The target is IscA from Bacillales, an iron-binding protein involved in Fe-S cluster assembly. The site engaged by this 91-residue minibinder spans several strands, neighboring loops and one face of a helix.

Target sequence: MIITNEAELLLKEFLDAHGLEGIRLTVEAGDHGPQFSITFDEPQEFDVIQKIRGIRVAVDAQLTDTDLLVLDAEEGPGGRGIVLRS

Starting binder sequence: SRLIVPPFPGGYVVNIFSDEDSDIAVANISPVKGDLSIDIAKEIFKAVAEYYSEEFTEIIANFESNGERYVLTWTKDEDGESTYTLEKIDN

The two are predicted to dock like this:
Amino acid sequence: MIITNEAELLLKEFLDAHGLEGIRLTVEAGDHGPQFSITFDEPQEFDVIQKIRGIRVAVDAQLTDTDLLVLDAEEGPGGRGIVLRS
Amino acid sequence: SRLIVPPFPGGYVVNIFSDEDSDIAVANISPVKGDLSIDIAKEIFKAVAEYYSEEFTEIIANFESNGERYVLTWTKDEDGESTYTLEKIDN
């Protein structure tokens, strides 16, 4: 996983504002099949833990091929937000 | 495919996913901490649907409130009219 400079700054600001230590990347079930999800939950027991640009990233052990994912910044409905690109 | 995670005031997270050529998006709404009320989920979902109304014709959002699962749906018909629905999921 790659985190851009803009995504790093936004994430660090959000984590600090909410007293959080990192992000968690998961797959959630949906009406249209499995989908990626980013949450601010605590790591689970078998998560693969990485530190990228000073941010703790917990990856669900069932996820593979996450090395090519890019976490970037983009405008959204609540202001500037995070986007995950593959 | 594309995942969008817009921040919302008050500590809420929205994950929005769509395939590249799809006019349908699937979303999840969750709180950073505590529980998400149905009223707040509706407010967030309306903002999301309005922002992405030119990109999609349907958005389906899942969320949990008080241990119960819900689905919010926004659709836009051929006349450009929006319809919102809320369903509780019994499982």

All structures and binding outcomes here are computed predictions, and experiments might show something different.

At the start, the binder's first strand pairs with the backbone of target Ile82 and Leu84, its helix rests against target Pro77, and its Val32 reaches the target helix. Each step edits the incumbent, the best design so far. Residues belong to the binder unless marked as the target's.

## Step 1: Positions 33, 47, 52 and 60

With Lys33 to Ile, Ala47 to Met, Tyr52 to Trp and Ile60 to Lys, would you expect a stronger or weaker binder?

Result: Neither; predicted binding is comparable, and the incumbent stays. In the helix, Trp52 rests on target Pro77 as tyrosine did, and Met47 only grazes it, like alanine. Ile33 gives up a hydrogen bond to the backbone of target His18, and Lys60 makes no lasting contact.

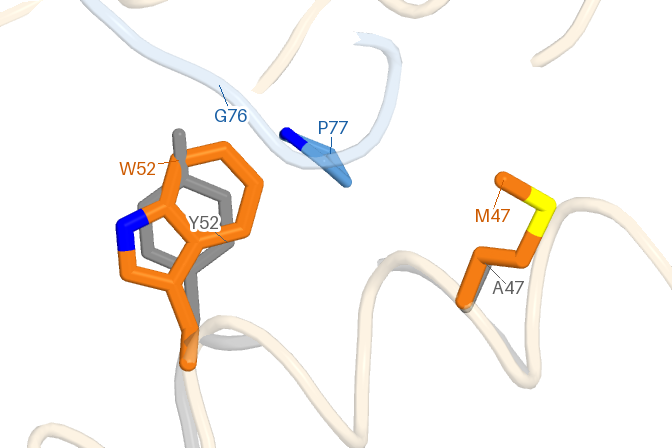
Tyr52 to Trp and Ala47 to Met, with old side chains gray, new ones orange, and target Gly76 and Pro77 blue. The close-ups each come from a single predicted structure, whose polar contacts are dashed; only those that persist from model to model count as bonds in the text.

## Step 2: Position 26

Does Val26 to His strengthen the binder's predicted hold?

Result: No, it stays roughly where it was, and the edit is dropped. Valine in the third strand lies against target Gln35, whereas histidine only brushes target His32. Arg2 loses its salt bridge to target Glu74, but a new hydrogen bond from Asp19 to target Gln35 may compensate.

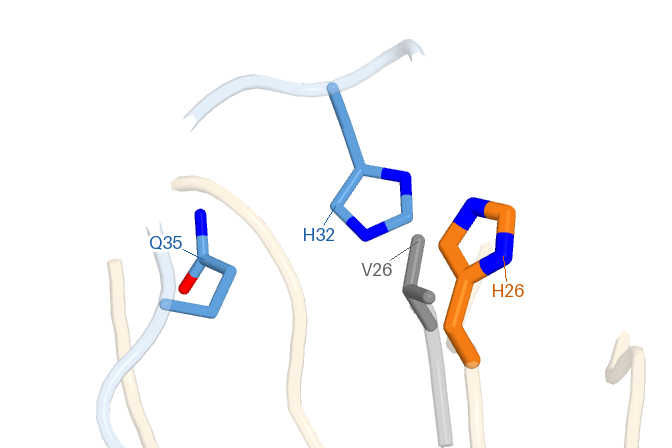
Val26 to His, near target His32 and Gln35.

## Step 3: Positions 6 and 60

Is the variant with Pro6 to Leu and Ile60 to Leu predicted to bind worse?

Result: No, better, and both edits carry forward. Leu6 meets target Pro77 as proline did, while position 60 loses its faint touch on target Asp31. The contacts do not explain the gain. Leucine may suit the first strand better than proline, but neither edit is tested alone.

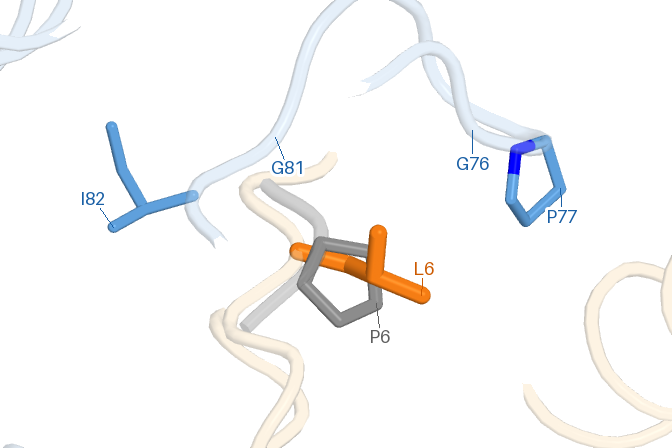
Pro6 to Leu, with target Gly76, Pro77, Gly81 and Ile82.

## Step 4: Position 3

If Leu3 to Lys were made, would you expect stronger or weaker binding?

Result: Far weaker in the prediction, so Leu3 stays. This first-strand leucine nestles among target Phe36, Ser37, Ile38 and Leu84. With lysine, no reliable bound arrangement emerges, probably because burying a charge in this largely nonpolar patch is costly.

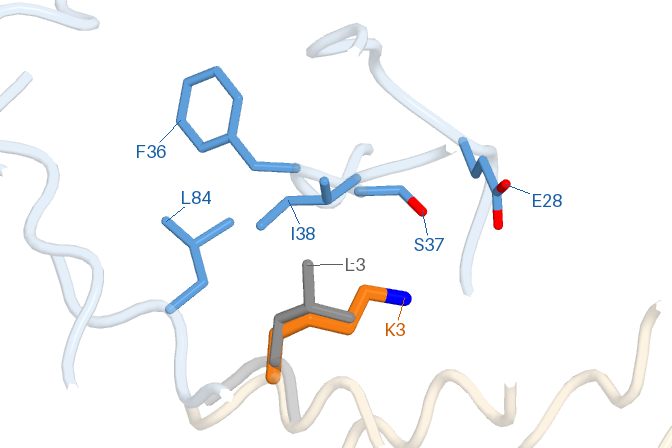
Leu3 to Lys, with target Phe36, Ser37, Ile38 and Leu84.

## Step 5: Position 12

Does Tyr12 to Arg tighten the modelled grip on the target?

Result: Yes, predicted binding strengthens, and Arg12 joins the incumbent. Neither side chain at this second-strand position touches the target consistently. Val32 gains contact with target Phe40, so the benefit may be indirect, but its cause is unclear.

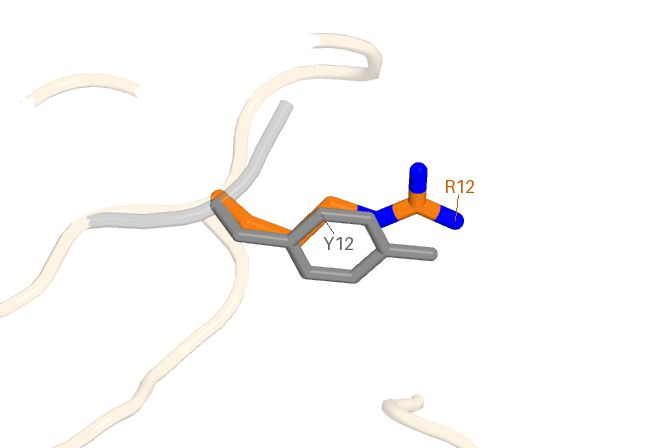
Tyr12 to Arg, with no target residue near enough to draw.

## Step 6: Position 4

Is the Ile4 to Ser variant expected to bind worse?

Result: No, better, and it becomes the incumbent. Isoleucine only skims target Glu74, Ile82 and Val83, while serine hydrogen-bonds to that glutamate. Farther along the first strand, Pro7 settles against target Arg80 and Gly81. A defined polar interaction plausibly offers more than loosely placed bulk.

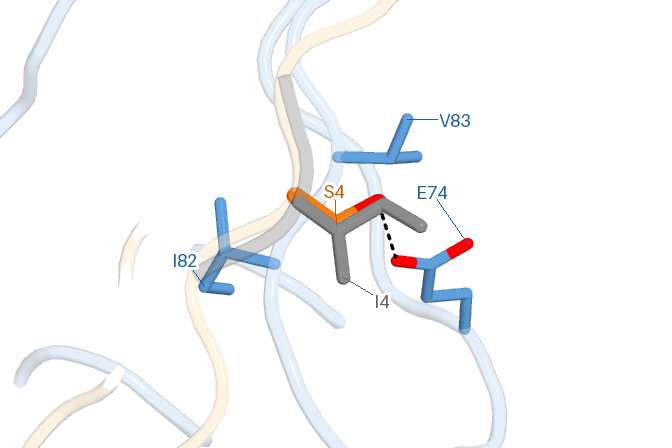
Ile4 to Ser, beside target Glu74, Ile82 and Val83.

## Step 7: Positions 3, 4, 8 and 51

Would Leu3 to Asp, Ser4 to Ile, Phe8 to Leu and Tyr51 to Trp give a stronger or weaker binder?

Result: Far weaker, as computed, and none is kept. Asp3 retains its backbone bond to target Leu84 but leaves target Phe36, Ser37 and Ile38. Ile4 forfeits serine's hydrogen bond, Leu8 leaves target Pro77, and Trp51 trades a hydrogen bond to target Glu75 for packing. Charge at position 3 is a likely contributor, though not isolated here.

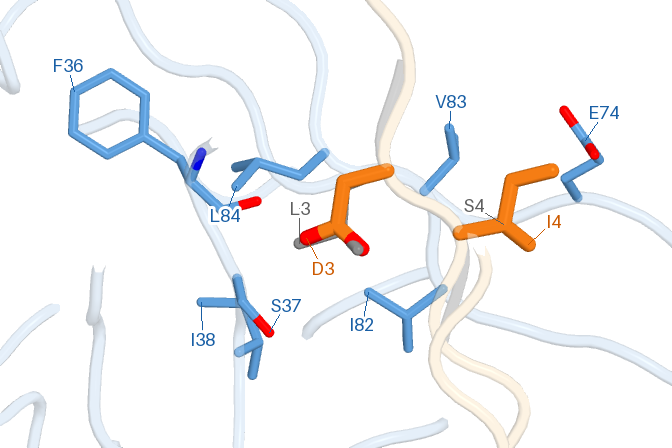
Leu3 to Asp and Ser4 to Ile, with target Phe36, Ile38, Glu74 and Leu84.

## Step 8: Position 7

Does Pro7 to Trp strengthen the binder's hold?

Result: No, predicted binding weakens, and the incumbent stands. Proline contacts target Phe14, Arg80 and Gly81. Tryptophan extends across a hydrophobic pocket of target Leu10, Leu11, Phe14, Phe40 and Ile82. It touches more yet fares worse, perhaps because its large ring fits only with strain.

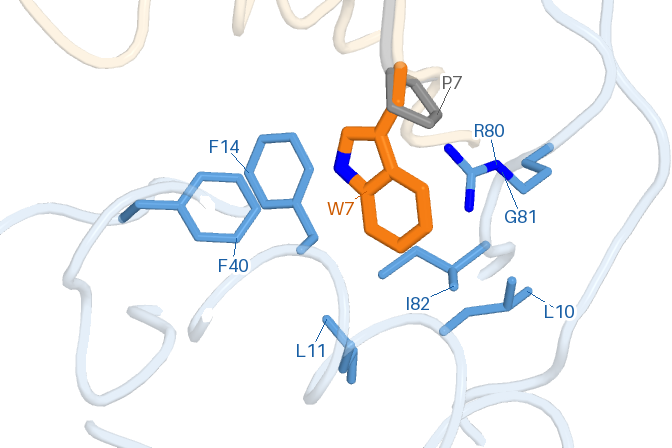
Pro7 to Trp, with target Leu10, Leu11, Phe14, Phe40 and Ile82.

## Step 9: Positions 7, 8, 19 and 33

Will the variant with Pro7 to Ile, Phe8 to Tyr, Asp19 to Glu and Lys33 to Glu bind worse?

Result: Yes, far worse by prediction, and it is discarded. Ile7 reaches target Leu10 and Phe40 but leaves target Arg80 and Gly81. Tyr8 replaces packing against target Pro77 and Gly78 with a hydrogen bond to that proline's backbone. The new loop glutamates make little or no contact. No single edit can be blamed.

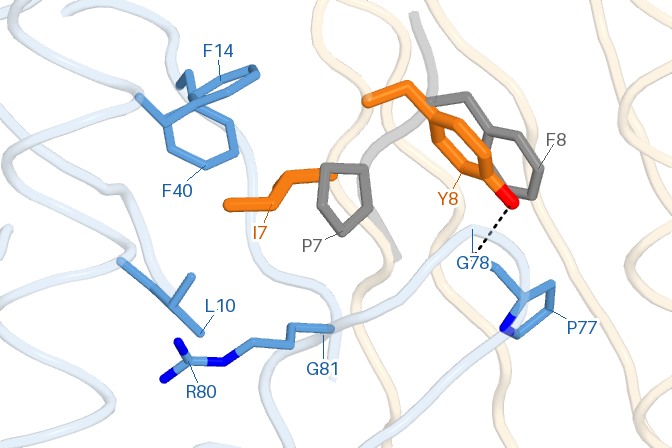
Pro7 to Ile and Phe8 to Tyr, with target Leu10, Phe14, Phe40 and Pro77.

## Step 10: Positions 4, 7, 15 and 47

With Ser4 to Leu, Pro7 to Leu, Asn15 to Arg and Ala47 to Glu, would you expect stronger or weaker binding?

Result: Stronger in the model, and all four carry forward. Leu4 exchanges serine's hydrogen bond for packing against target Glu74 and Val83. Leu7 lies against target Phe14 and Phe40 and forms a backbone hydrogen bond with target Arg80; unlike proline, it has a backbone NH to offer.

Arg15 gives up a bond to the backbone of target Ile38 for a salt bridge with target Glu28 and a hydrogen bond to target Ser37. Glu47 leans on target Pro77, which alanine hardly reached. The credit belongs to the group.

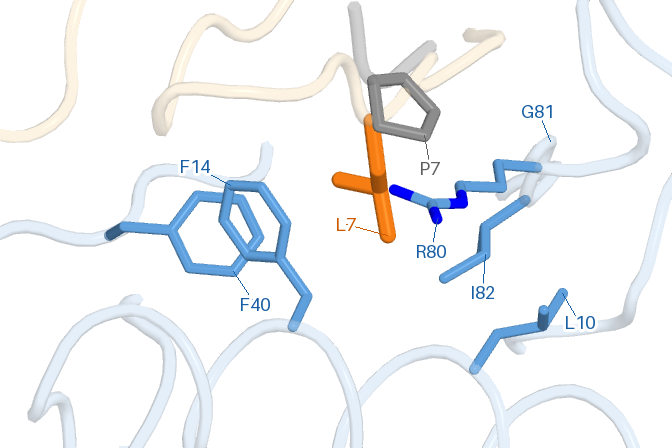
Pro7 to Leu, with target Phe14, Phe40 and Arg80.

## Step 11: Position 32

Does Val32 to Asn improve the hold on the target?

Result: No, modelled binding gets weaker, so Val32 stays. From its loop, valine contacts target Phe14, His18, Leu20 and Phe40, and asparagine keeps only the leucine and the latter phenylalanine. A polar amide seems poorly matched to this mostly greasy surface.

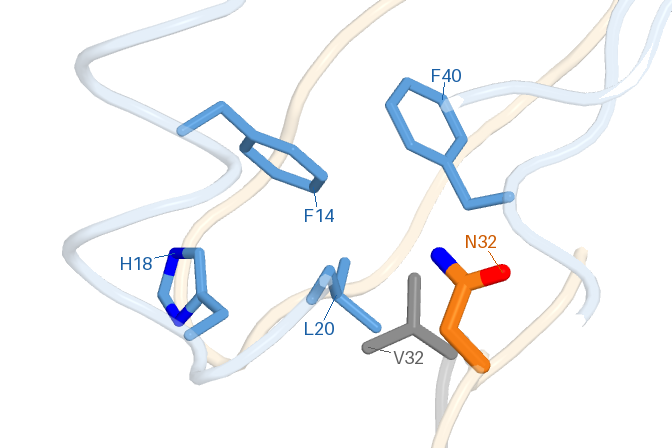
Val32 to Asn, with target Phe14, His18, Leu20 and Phe40.

## Step 12: Position 7

Is the Leu7 to Asn variant predicted to bind worse?

Result: Yes, worse, and Leu7 remains. Asparagine still meets target Phe14 but loses target Phe40 and the backbone bond to target Arg80. Since the side chains are similar in size, nonpolar character appears to matter here.

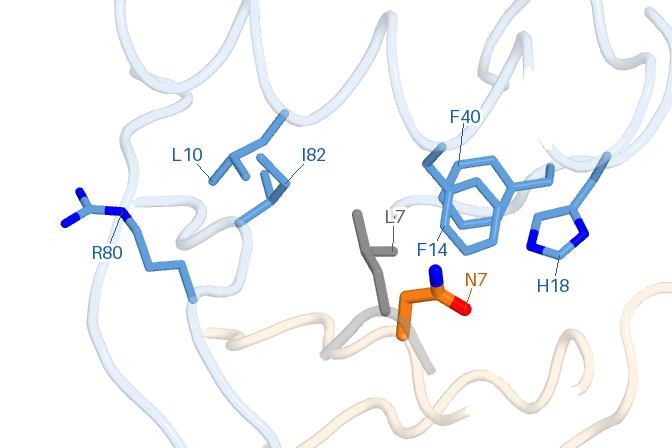
Leu7 to Asn, with target Phe14, Phe40 and Arg80.

## Step 13: Positions 8, 15, 19 and 51

Would Phe8 to Tyr, Arg15 to Trp, Asp19 to Arg and Tyr51 to Gln make the binder stronger or weaker?

Result: Far weaker by prediction, leaving the incumbent unchanged. Trp15 reaches target Ile38 and Phe40 but loses the salt bridge to target Glu28. Positions 6, 8 and 47 all release target Pro77, and Gln51 leaves target Glu75. These losses presumably outweigh Arg19's closer contact with target His32.

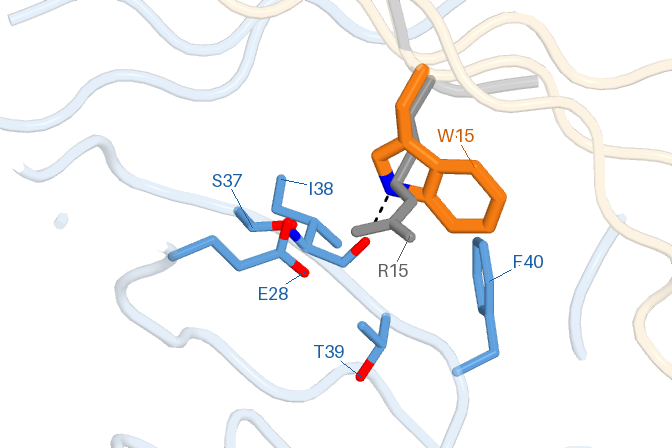
Arg15 to Trp, with target Glu28, Ser37, Ile38 and Phe40.

## Step 14: Positions 1 and 11

Do Ser1 to Thr and Gly11 to Leu strengthen binding?

Result: No, computed binding is much weaker, and both are dropped. Thr1 makes firmer contact with target Gln35. In the second strand, Leu11 presses against target His18 in place of glycine's backbone hydrogen bond, and Val32 loses that histidine. Crowding at position 11 is plausible, although the edits are not separated.

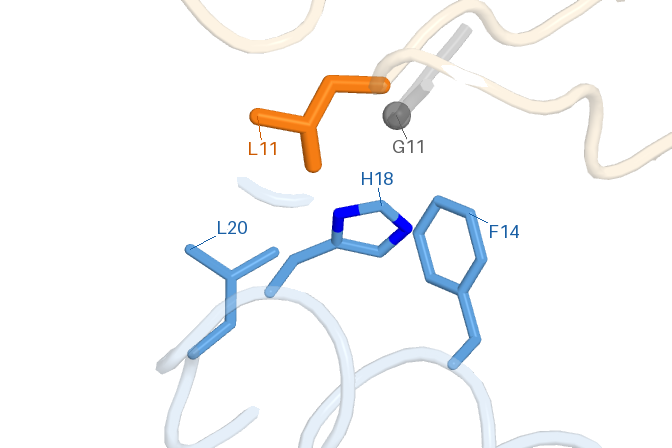
Gly11 to Leu, with target Phe14, His18 and Leu20.

## Step 15: Positions 7 and 9

Is the variant with Leu7 to Met and Pro9 to Gly expected to bind worse?

Result: No, about equally, so the incumbent stays. Methionine preserves leucine's contacts and backbone bond, adding packing against target Leu10 and Arg80. Loop position 9 has no persistent contact either way. The pocket seems to tolerate a flexible nonpolar chain.

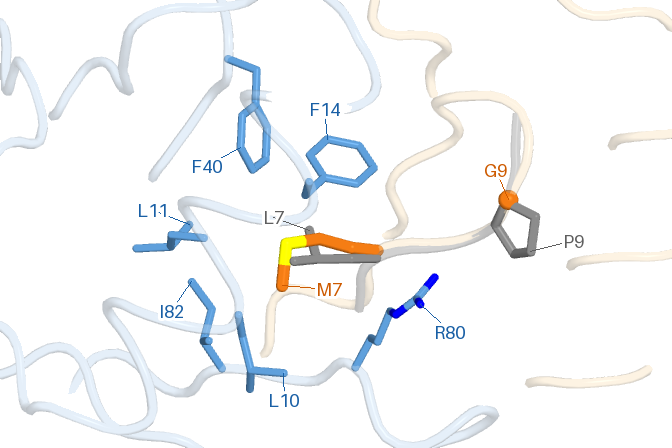
Leu7 to Met and Pro9 to Gly, with target Leu10, Phe14, Phe40 and Arg80.

## Step 16: Positions 7, 17, 19 and 52

With Leu7 to Tyr, Phe17 to Asp, Asp19 to Leu and Tyr52 to Arg, would you expect a stronger or weaker binder?

Result: Far weaker, as predicted, and none is adopted. No trustworthy complex emerges, so the new contacts are unknown. The edits may disturb several supports together: Leu7 in its pocket, Phe17 on target Gln35 and Ser37, and Tyr52 on target Pro77.

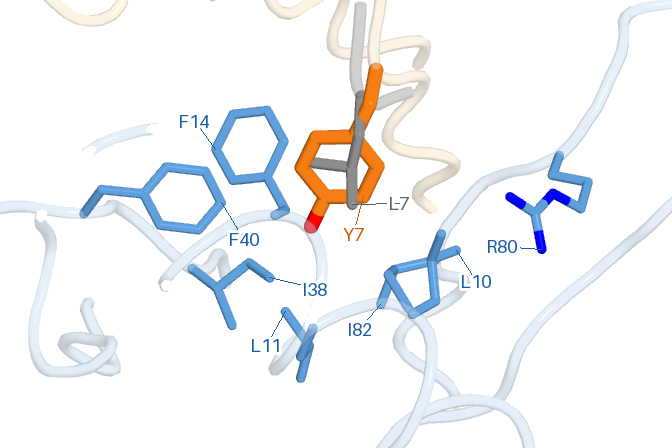
Leu7 to Tyr, with target Leu10, Phe14, Phe40 and Arg80.

## Step 17: Position 3

Does Leu3 to Asp alone strengthen the binder's hold?

Result: No, predicted binding falls sharply, and Leu3 is retained. Aspartate loses the packing against target Ser37, Ile38 and Leu84, along with the backbone bond to the last, leaving only glancing contacts. Together with step 4, this suggests that the patch rejects either charge.

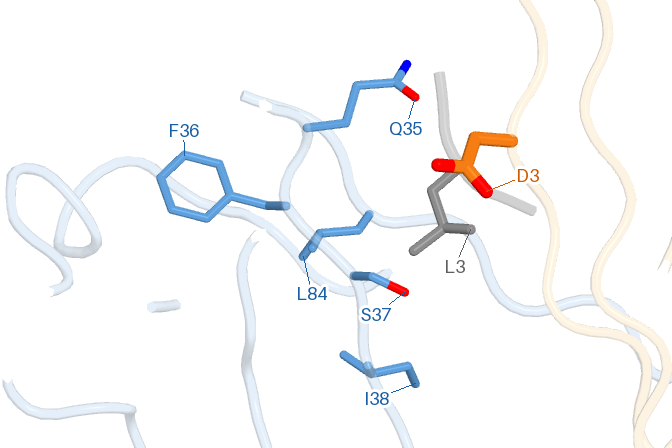
Leu3 to Asp, with target Phe36, Ser37, Ile38 and Leu84.

## Step 18: Position 19

Is the Asp19 to Glu variant predicted to bind worse?

Result: No, about equally, and Asp19 stays. The longer side chain rests on target His32, which aspartate only grazes, but this loop contact seems to add little.

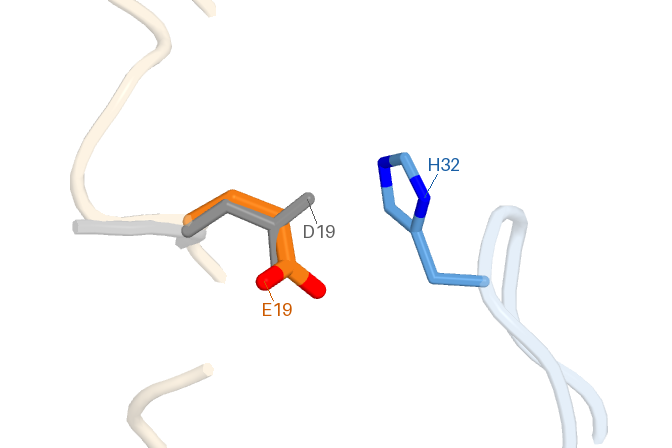
Asp19 to Glu, beside target His32.

## What the predictions favor

The overall best is the design from step 10, predicted to bind far better than the start. It carries Ile4 to Leu, Pro6 to Leu, Pro7 to Leu, Tyr12 to Arg, Asn15 to Arg, Ala47 to Glu and Ile60 to Leu.

Final binder sequence: SRLLVLLFPGGRVVRIFSDEDSDIAVANISPVKGDLSIDIAKEIFKEVAEYYSEEFTEILANFESNGERYVLTWTKDEDGESTYTLEKIDN

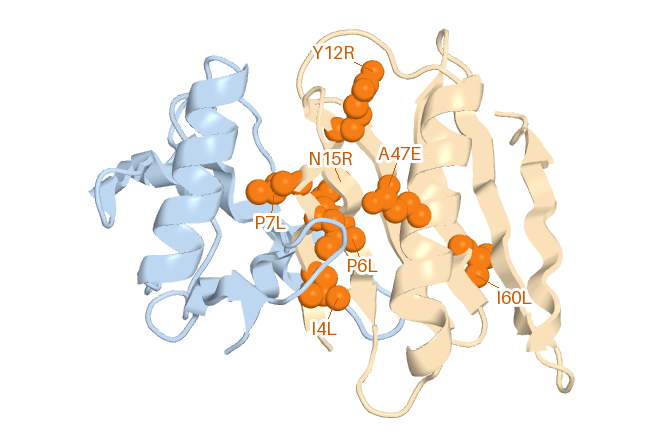
The final complex, with the target pale blue, the binder pale orange and side chains that differ from the start as orange spheres.

The predictions favor a first strand whose positions 3, 5 and 7 pair with the backbone of target Leu84, Ile82 and Arg80. The clearest side-chain preferences are nonpolar: Leu3 against target Ile38 and Leu84, and Leu7 (or perhaps methionine) and Val32 against target Phe14 and Phe40. Arginine is also favored over tyrosine at 12, despite lacking a steady contact.

Grouped edits give softer support to glycine at 11, arginine at 15 facing target Glu28, and phenylalanine at 17 over target Gln35 and Ser37. The same holds for Leu6, Phe8, Glu47, Tyr51 and Tyr52 around target Pro77. Position 4 can use either serine's hydrogen bond or leucine's packing.

The predictions disfavor charge at 3, asparagine at 7 or 32, tryptophan at 7 and probably bulk at 11. They favor matching each patch in size and polarity over simply touching more of the target.